Q: How can an antibody grip a site where lysine, arginine and aspartate side chains lie among small nonpolar patches? It has to pair the charges it buries while fitting the surface between them. Here the target is bacterial deoxyuridine 5'-triphosphate nucleotidohydrolase.

Target sequence: MENFKVKLLREDARLPYKATAGAAAYDLYSANAEDIVLKPGEYAGVPSGIAIELPSERYVALVFSRSGHGVKHGVSLSNSVGVIDSDYRGEITVGLINHGHEPFTVSHGDRIAQLMIIELASLGMVESDELCDTERGAGGFGSTGR

Starting antibody Fv: VH: QVQLVQSGAEVKKPGASVKVSCKASGYLSILAEIHWVRQAPGQGLEYMGWIILLLPGTNYAQKFQGRVTMTRDTSISTVYMEVRRLRSDDTAVYYCATEDEFEEVWGQGTLVTVSS VL: DIVMTQSPSSLSASVGDRVTITCRASQNIRNYLHWYQHEPGKAPKLLIYAASSLFGGVTSRFSGSGSGTDFTLTISTLQPEDFATYYCLQDKTELETFGGGTKVDIK

Here is the predicted structure of the unmutated complex.
Amino acid sequence: MENFKVKLLREDARLPYKATAGAAAYDLYSANAEDIVLKPGEYAGVPSGIAIELPSERYVALVFSRSGHGVKHGVSLSNSVGVIDSDYRGEITVGLINHGHEPFTVSHGDRIAQLMIIELASLGMVESDELCDTERGAGGFGSTGR
Amino acid sequence: QVQLVQSGAEVKKPGASVKVSCKASGYLSILAEIHWVRQAPGQGLEYMGWIILLLPGTNYAQKFQGRVTMTRDTSISTVYMEVRRLRSDDTAVYYCATEDEFEEVWGQGTLVTVSS
Amino acid sequence: DIVMTQSPSSLSASVGDRVTITCRASQNIRNYLHWYQHEPGKAPKLLIYAASSLFGGVTSRFSGSGSGTDFTLTISTLQPEDFATYYCLQDKTELETFGGGTKVDIK
């Protein structure tokens, strides 16, 4: 089993957490020294206080919005999904944007996002005039009429 | 536009198990959590935990660890909540709920009655 | 777990009354506090999110205030449809916690 390394960059930074070993994603926590207040429409980078080392270029880390921030705070990631390449060693900074109608405050230790590590396929691209048929074919959502 | 539909009412004896289903229709984000909440007669709402439908992930409130298991079947867009070793105080209406950036949706509730 | 303490546990009021319900958290949850209305036989209904924000479609008779550990739900002019049980909920932590509820009965 392979591991990835996490370095705490700030004294009060918290390691990513997942409730079960099989869970797809870890919770990420903020490590900002002072409160960050996002007025409606504002965005800011929120420090996580951690850096990571993925075991090889076969892996990428993805950052997703925290559960509950959308409906109950109007907050999401400013870049939709953060992508952390295997060679990035800097602090993970979570860009948050406030789509809500009220100010939103990020305090030290808040759950601000989710982190997921995935393995990348090692595939080359080849242009082709033809693609093999499947049961779905060229149909999109609902192609079977069901 | 997400909808949650739960299985029908159940009557069980103490010591048995019950498995309540919650079927999602419509769009859910990839890490959306489906939460389970119950209410016993004459009692308040009690949070039980959550499960992610589309990817692995569960978390259980401390009171329910060891007796409650949440599972999923992505082929039919359904999560299940199972309570084992039922006691009379597990009699309750059980709800599933989910939310994303824009909607909060609750299932209709499932009455589970535990009686000898 | 974060313990949420609501008071009163029940109250009696008349149509037209101003009703105030309080919720106290065992630790600082800032504004990760939400208010629900619940009638027996129905699913809970979100009223106020993030301590003070009115959820879409909810009448402006409801308002919320507070932050940190002390929160208040106010019904400015009680109507017949407002007789229900009200719950606060915290979601600062990944495992949520409800308050004990406040039943509002007709006087």

A: Initially, the heavy chain covers nonpolar target residues such as F64 and M116, while the light chain meets target R66, K72, D110 and R111. Numbering is sequential along each chain. Every structure and outcome here is computed, not measured. Each step mutates the best design so far, called the template.

Q: Is the variant with heavy-chain I30→H plus light-chain R30→N and Y49→D predicted to improve on the template?

A: No, it is a large step backward. In the template, heavy-chain I30 rests on target F64, light-chain R30 pairs with target D110, and light-chain Y49 lies against target K72. The variant cannot be placed reliably, so the responsible mutation is unknown.

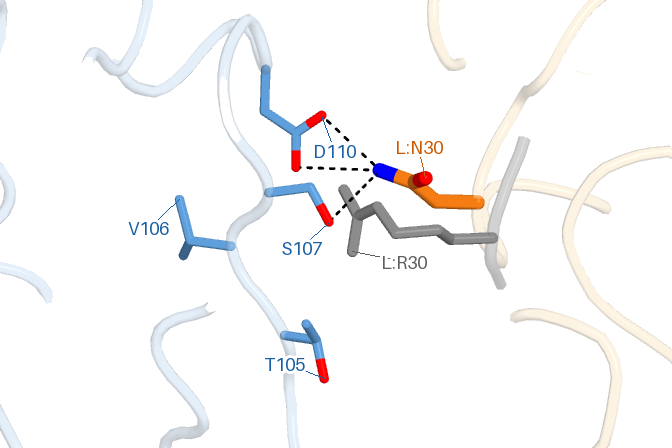
Light-chain R30→N is shown with the old side chain gray, the new one orange, and target T105, S107 and D110 blue. Each close-up shows one of several predicted models, with close polar atoms joined by dashes; the description keeps to bonds found in a majority of the models.

Q: Are heavy-chain P56→V and E101→M with light-chain Y32→Q expected to enhance or reduce affinity?

A: They are expected to reduce it sharply, and no dependable binding mode emerges. Both heavy-chain positions originally bond through their backbones, whereas the light-chain Y32 side chain touches target R66, H69, H73 and F104. Losing that ring is a plausible cause, though not an isolated one.

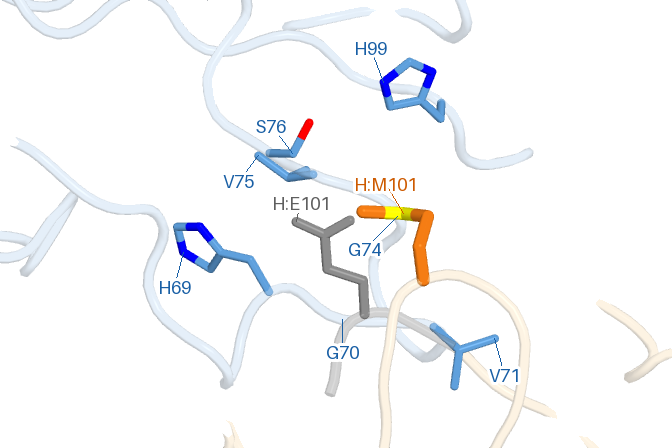
Heavy-chain E101→M appears near target H69, G70 and V71.

Q: Suppose heavy-chain E99→Y and D100→F and light-chain T93→Y are present. Is the binder poorer?

A: Yes, it is predicted to be far poorer. The two original acids sit by target V71, and the threonine backbone bonds to target R111. Three aromatic rings may crowd the interface, but there is no trustworthy structure to confirm that.

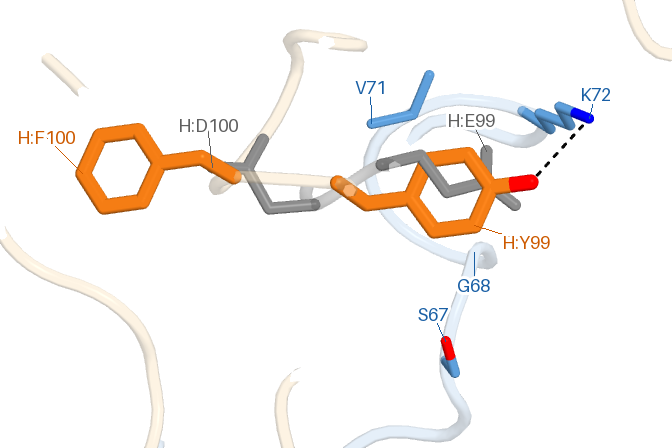
Heavy-chain E99→Y and D100→F appear with target S67, G68, V71 and K72.

Q: With light-chain Y49→P, would you call the binder stronger or weaker?

A: Stronger in the prediction, and this becomes the template. Proline at this framework position still touches target K72. Meanwhile, light-chain A50 gains contact with target H73, and light-chain D91 gains a salt bridge to target K72. The smaller residue may let the target helix settle closer.

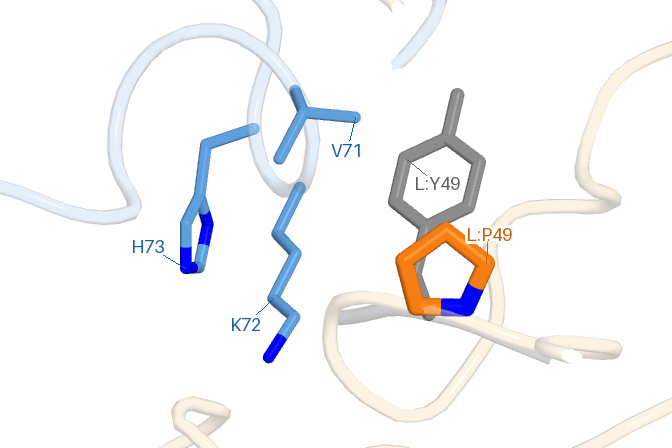
Light-chain Y49→P appears beside target V71, K72 and H73.

Q: How do heavy-chain L31→Y and P56→V with light-chain L89→E compare with the template?

A: The variant probably underperforms it by a wide margin. Light-chain E89 gains a salt bridge to target K72, and heavy-chain V56 keeps the backbone bond to target A24. However, heavy-chain Y31 trades target A25 and Q114 for S65, and heavy-chain L55 loses target A24. The added charge pair apparently cannot offset the disturbed packing.

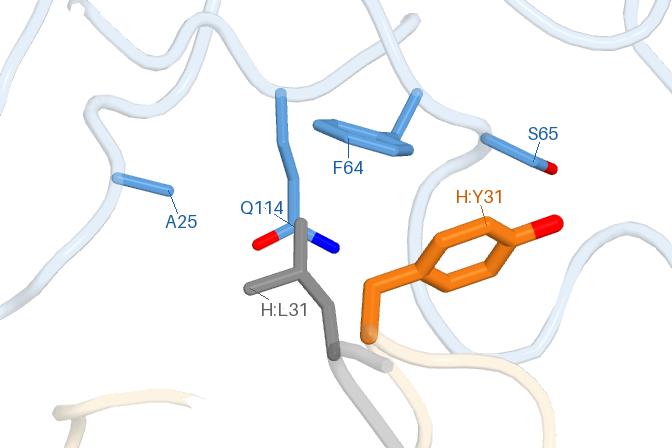
Heavy-chain L31→Y appears among target A25, F64, S65 and Q114.

Q: Do light-chain Y32→I, P49→Y and S53→E make a better binder?

A: No, a much worse one is predicted, with no reliable placement. Isoleucine cannot reproduce the tyrosine's hydrogen bond to target H69, the helpful proline is gone, and the new glutamate may repel target E102. Any of these could contribute.

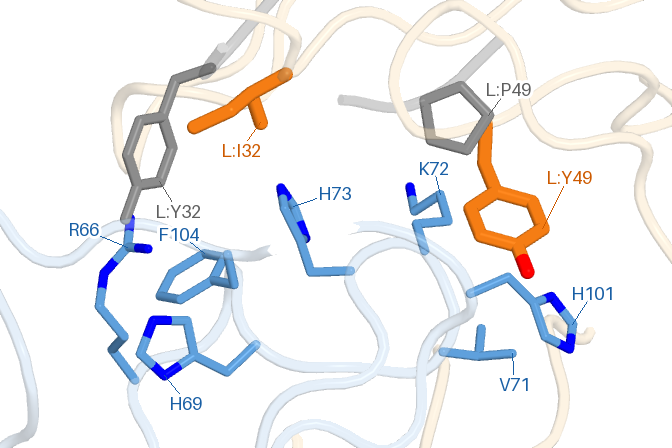
Light-chain Y32→I and P49→Y appear with target R66, H69, K72 and H73.

Q: Is heavy-chain P56→R with light-chain D91→S and E94→L a predicted improvement?

A: No, a step backward. The arginine adds a hydrogen bond to the backbone of target G22, and the leucine lies against target Y17 and R111. But serine forfeits the salt bridges from light-chain D91 to target R66 and K72, which is the likeliest cost.

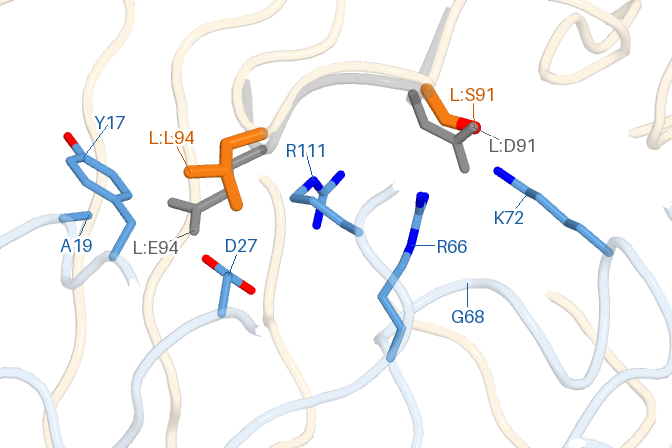
Light-chain D91→S and E94→L appear with target Y17, R66, K72 and R111.

Q: Is heavy-chain L55→I expected to enhance or reduce affinity?

A: It is expected to reduce it. Leucine in this CDR-H2 position reaches both target A24 and M116, while isoleucine keeps only the alanine. The two are isomers, so the loss probably comes from where the side chain branches.

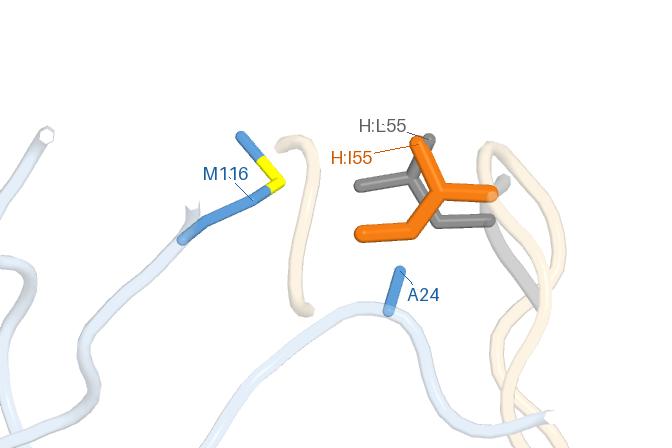
Heavy-chain L55→I appears beside target A24 and M116.

Q: Suppose heavy-chain G26→Y, Y27→R and F102→N are present. Does binding suffer?

A: No, it is predicted to be about as good as before, and the template stays. The first two positions have no steady target contact either way, and the third only grazes the helix around target V71. Light-chain R30 loses its hydrogen bond to target S107 at little apparent cost.

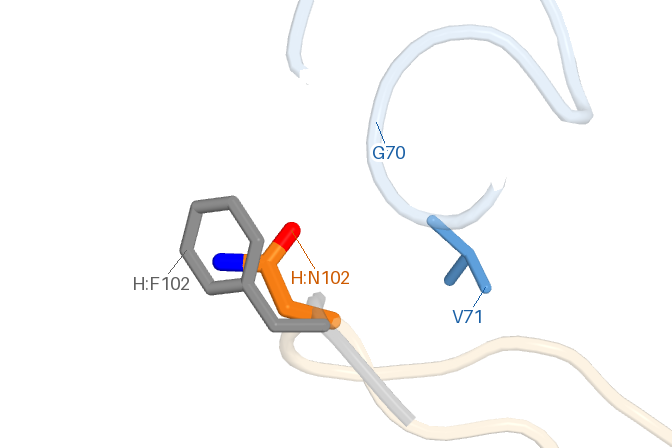
Heavy-chain F102→N appears near target G70 and V71.

Q: Would heavy-chain E101→K with light-chain R30→Q and T93→E give a stronger or weaker binder?

A: A stronger one, as modelled, and all three mutations enter the template. Light-chain Q30 hydrogen-bonds to target D110 and the backbone of target T105. The arginine's salt bridge to target D110 disappears, but light-chain K92 now makes one. Heavy-chain position 101 stays peripheral, and light-chain E93 keeps the backbone bond to target R111. The rearranged pairing may explain the gain, though no mutation is tested alone.

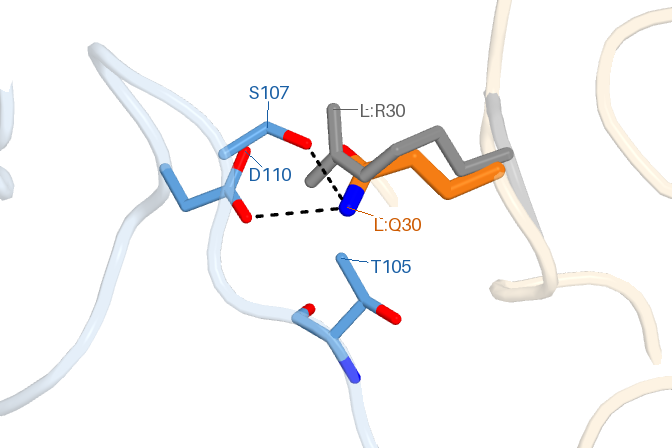
Light-chain R30→Q appears with target T105, S107 and D110.

Q: How do heavy-chain E33→T and G57→D with light-chain E94→Q fare against the template?

A: They probably underperform it badly. The glutamine hydrogen-bonds to target D27, and the aspartate to the backbone of target A24 and A25. Yet the threonine loses the bond to target S67, which heavy-chain H35 takes up, and the binder shifts. Heavy-chain I30 leaves target F64, and heavy-chain L31 leaves target A25 and Q114. The new contacts seem a poor exchange for that packing.

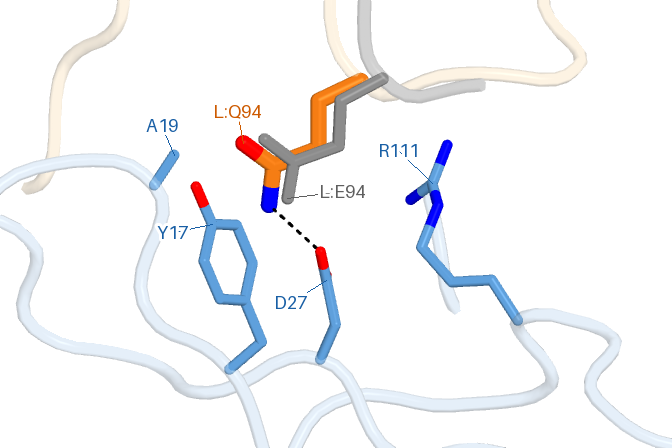
Light-chain E94→Q appears near target Y17, D27 and R111.

Q: Does heavy-chain E103→G with light-chain P49→Y and E94→P make a better binder?

A: No, the prediction is far worse and gives no credible complex. Heavy-chain E103 only brushes target V71, while light-chain E94 touches target D27 and R111. Glycine and proline could reshape the two CDR3 loops, and the returning tyrosine may undo the fit at target K72.

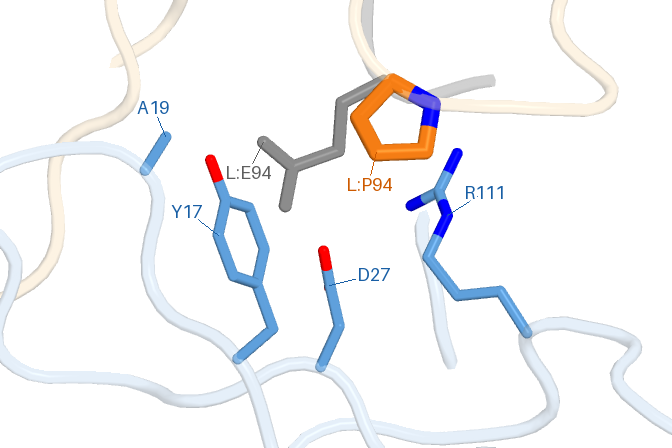
Light-chain E94→P appears with target Y17, A19, D27 and R111.

Q: Are heavy-chain L31→F and D100→E with light-chain Y32→H predicted to be an improvement?

A: No, a major setback, and the binding geometry is uncertain. The step enlarges the leucine that fits against target A25, F64 and Q114, and shortens the ring residue that bonds to target H69. Either could matter, but their effects cannot be separated.

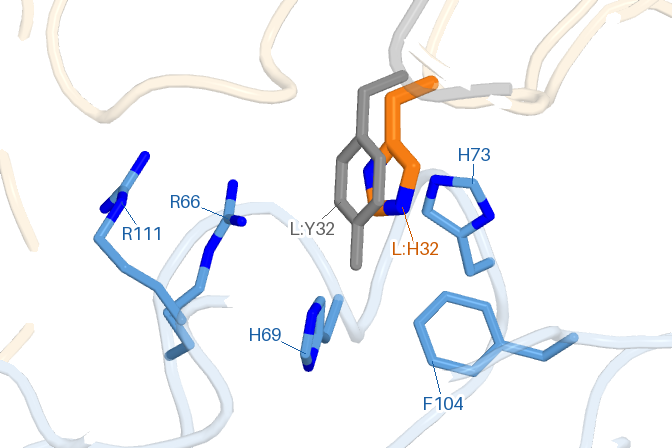
Light-chain Y32→H appears among target R66, H69, H73 and F104.

Q: Are heavy-chain T58→Q and D100→N with light-chain E94→H expected to enhance or reduce affinity?

A: They are expected to enhance it, and all three are carried forward. Histidine replaces a like-charge encounter with target D27 by a hydrogen bond, while still touching target R111. Both heavy-chain positions remain marginal, and heavy-chain E99 loses a salt bridge to target K72. Relieved repulsion is a reasonable inference, although leucine, glutamine and proline also remove that charge in combinations that lose.

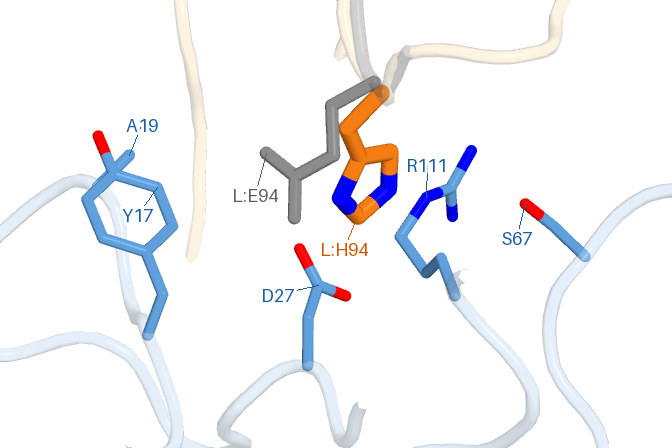
Light-chain E94→H appears beside target D27, S67 and R111.

Q: Suppose light-chain H34→T is present. Is the binder poorer?

A: No, it is computed to be about as good, so the template is unchanged. Threonine still touches target K72, but that lysine loses its salt bridge to heavy-chain E104 and its hydrogen bond to light-chain Y36. The contacts do not explain why this costs so little.

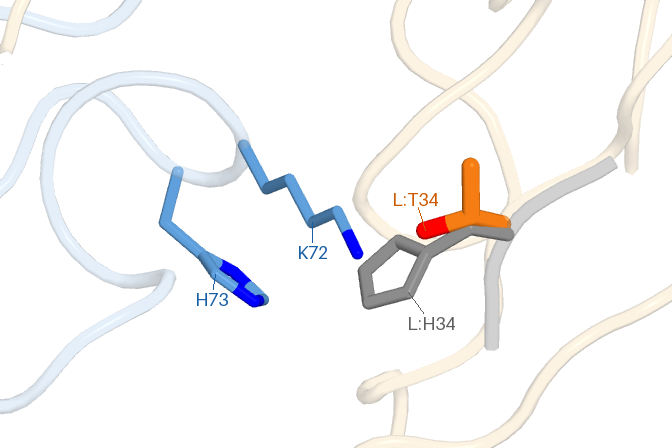
Light-chain H34→T appears next to target K72 and H73.

Q: With heavy-chain E33→R and E103→Q and light-chain E93→D, is the binder stronger or weaker?

A: It is predicted to be much weaker, with no convincing bound arrangement. Heavy-chain E33 hydrogen-bonds to target S67, and a longer, positive arginine might break that bond and repel target R111. The other two positions offer only a glancing contact and a backbone bond, but cannot be ruled out.

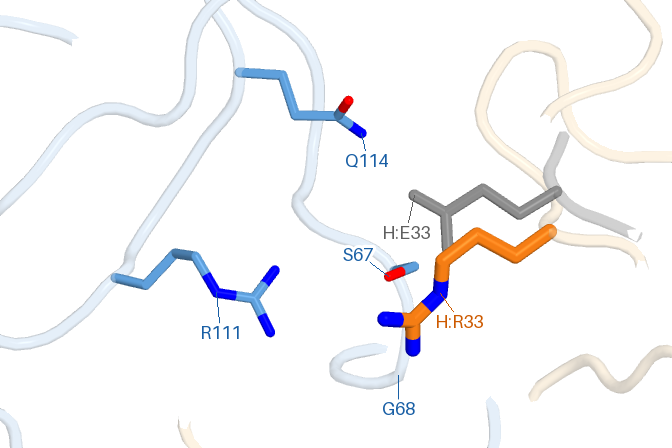
Heavy-chain E33→R is overlaid on the template's pose, with target S67, G68, R111 and Q114.

Q: Which design comes out best overall?

A: The one carrying heavy-chain T58→Q, D100→N and E101→K with light-chain R30→Q, Y49→P, T93→E and E94→H. It is predicted to be far better than the start, with a confidently modelled interface.

Its sequence is: VH: QVQLVQSGAEVKKPGASVKVSCKASGYLSILAEIHWVRQAPGQGLEYMGWIILLLPGQNYAQKFQGRVTMTRDTSISTVYMEVRRLRSDDTAVYYCATENKFEEVWGQGTLVTVSS VL: DIVMTQSPSSLSASVGDRVTITCRASQNIQNYLHWYQHEPGKAPKLLIPAASSLFGGVTSRFSGSGSGTDFTLTISTLQPEDFATYYCLQDKEHLETFGGGTKVDIK

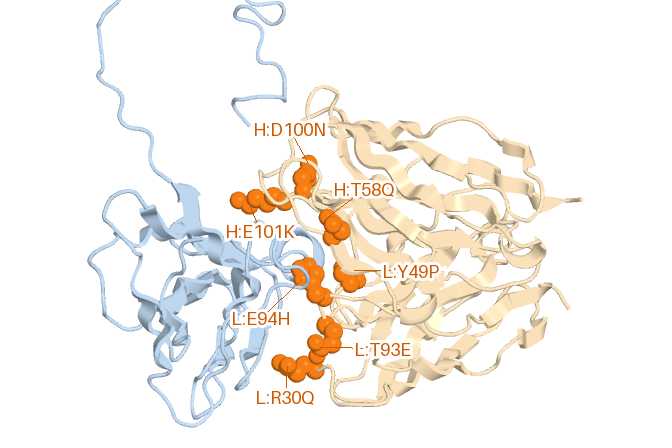
The final complex shows the target in pale blue, the binder in pale orange, and side chains that differ from the start as orange spheres.

Q: What does this target want from a binder?

A: The predictions favor aliphatic heavy-chain I30 and L31 against target F64, and leucine at heavy-chain 55 to reach target M116. Along the target helix, they favor proline over tyrosine at light-chain 49, a hydrogen-bonding tyrosine at light-chain 32, and aspartate at light-chain 91 to pair with target R66 and K72. The preferred polar partners are heavy-chain E33 for target S67, light-chain Q30 and K92 for target D110, and light-chain H94 for target D27.

They disfavor isoleucine at heavy-chain 55, aromatic rings at heavy-chain 31, and new polar bonds gained at the expense of packing. Of these preferences, only those at light-chain 49 and heavy-chain 55 rest on single mutations. The rest are inferred from combined changes and modelled contacts.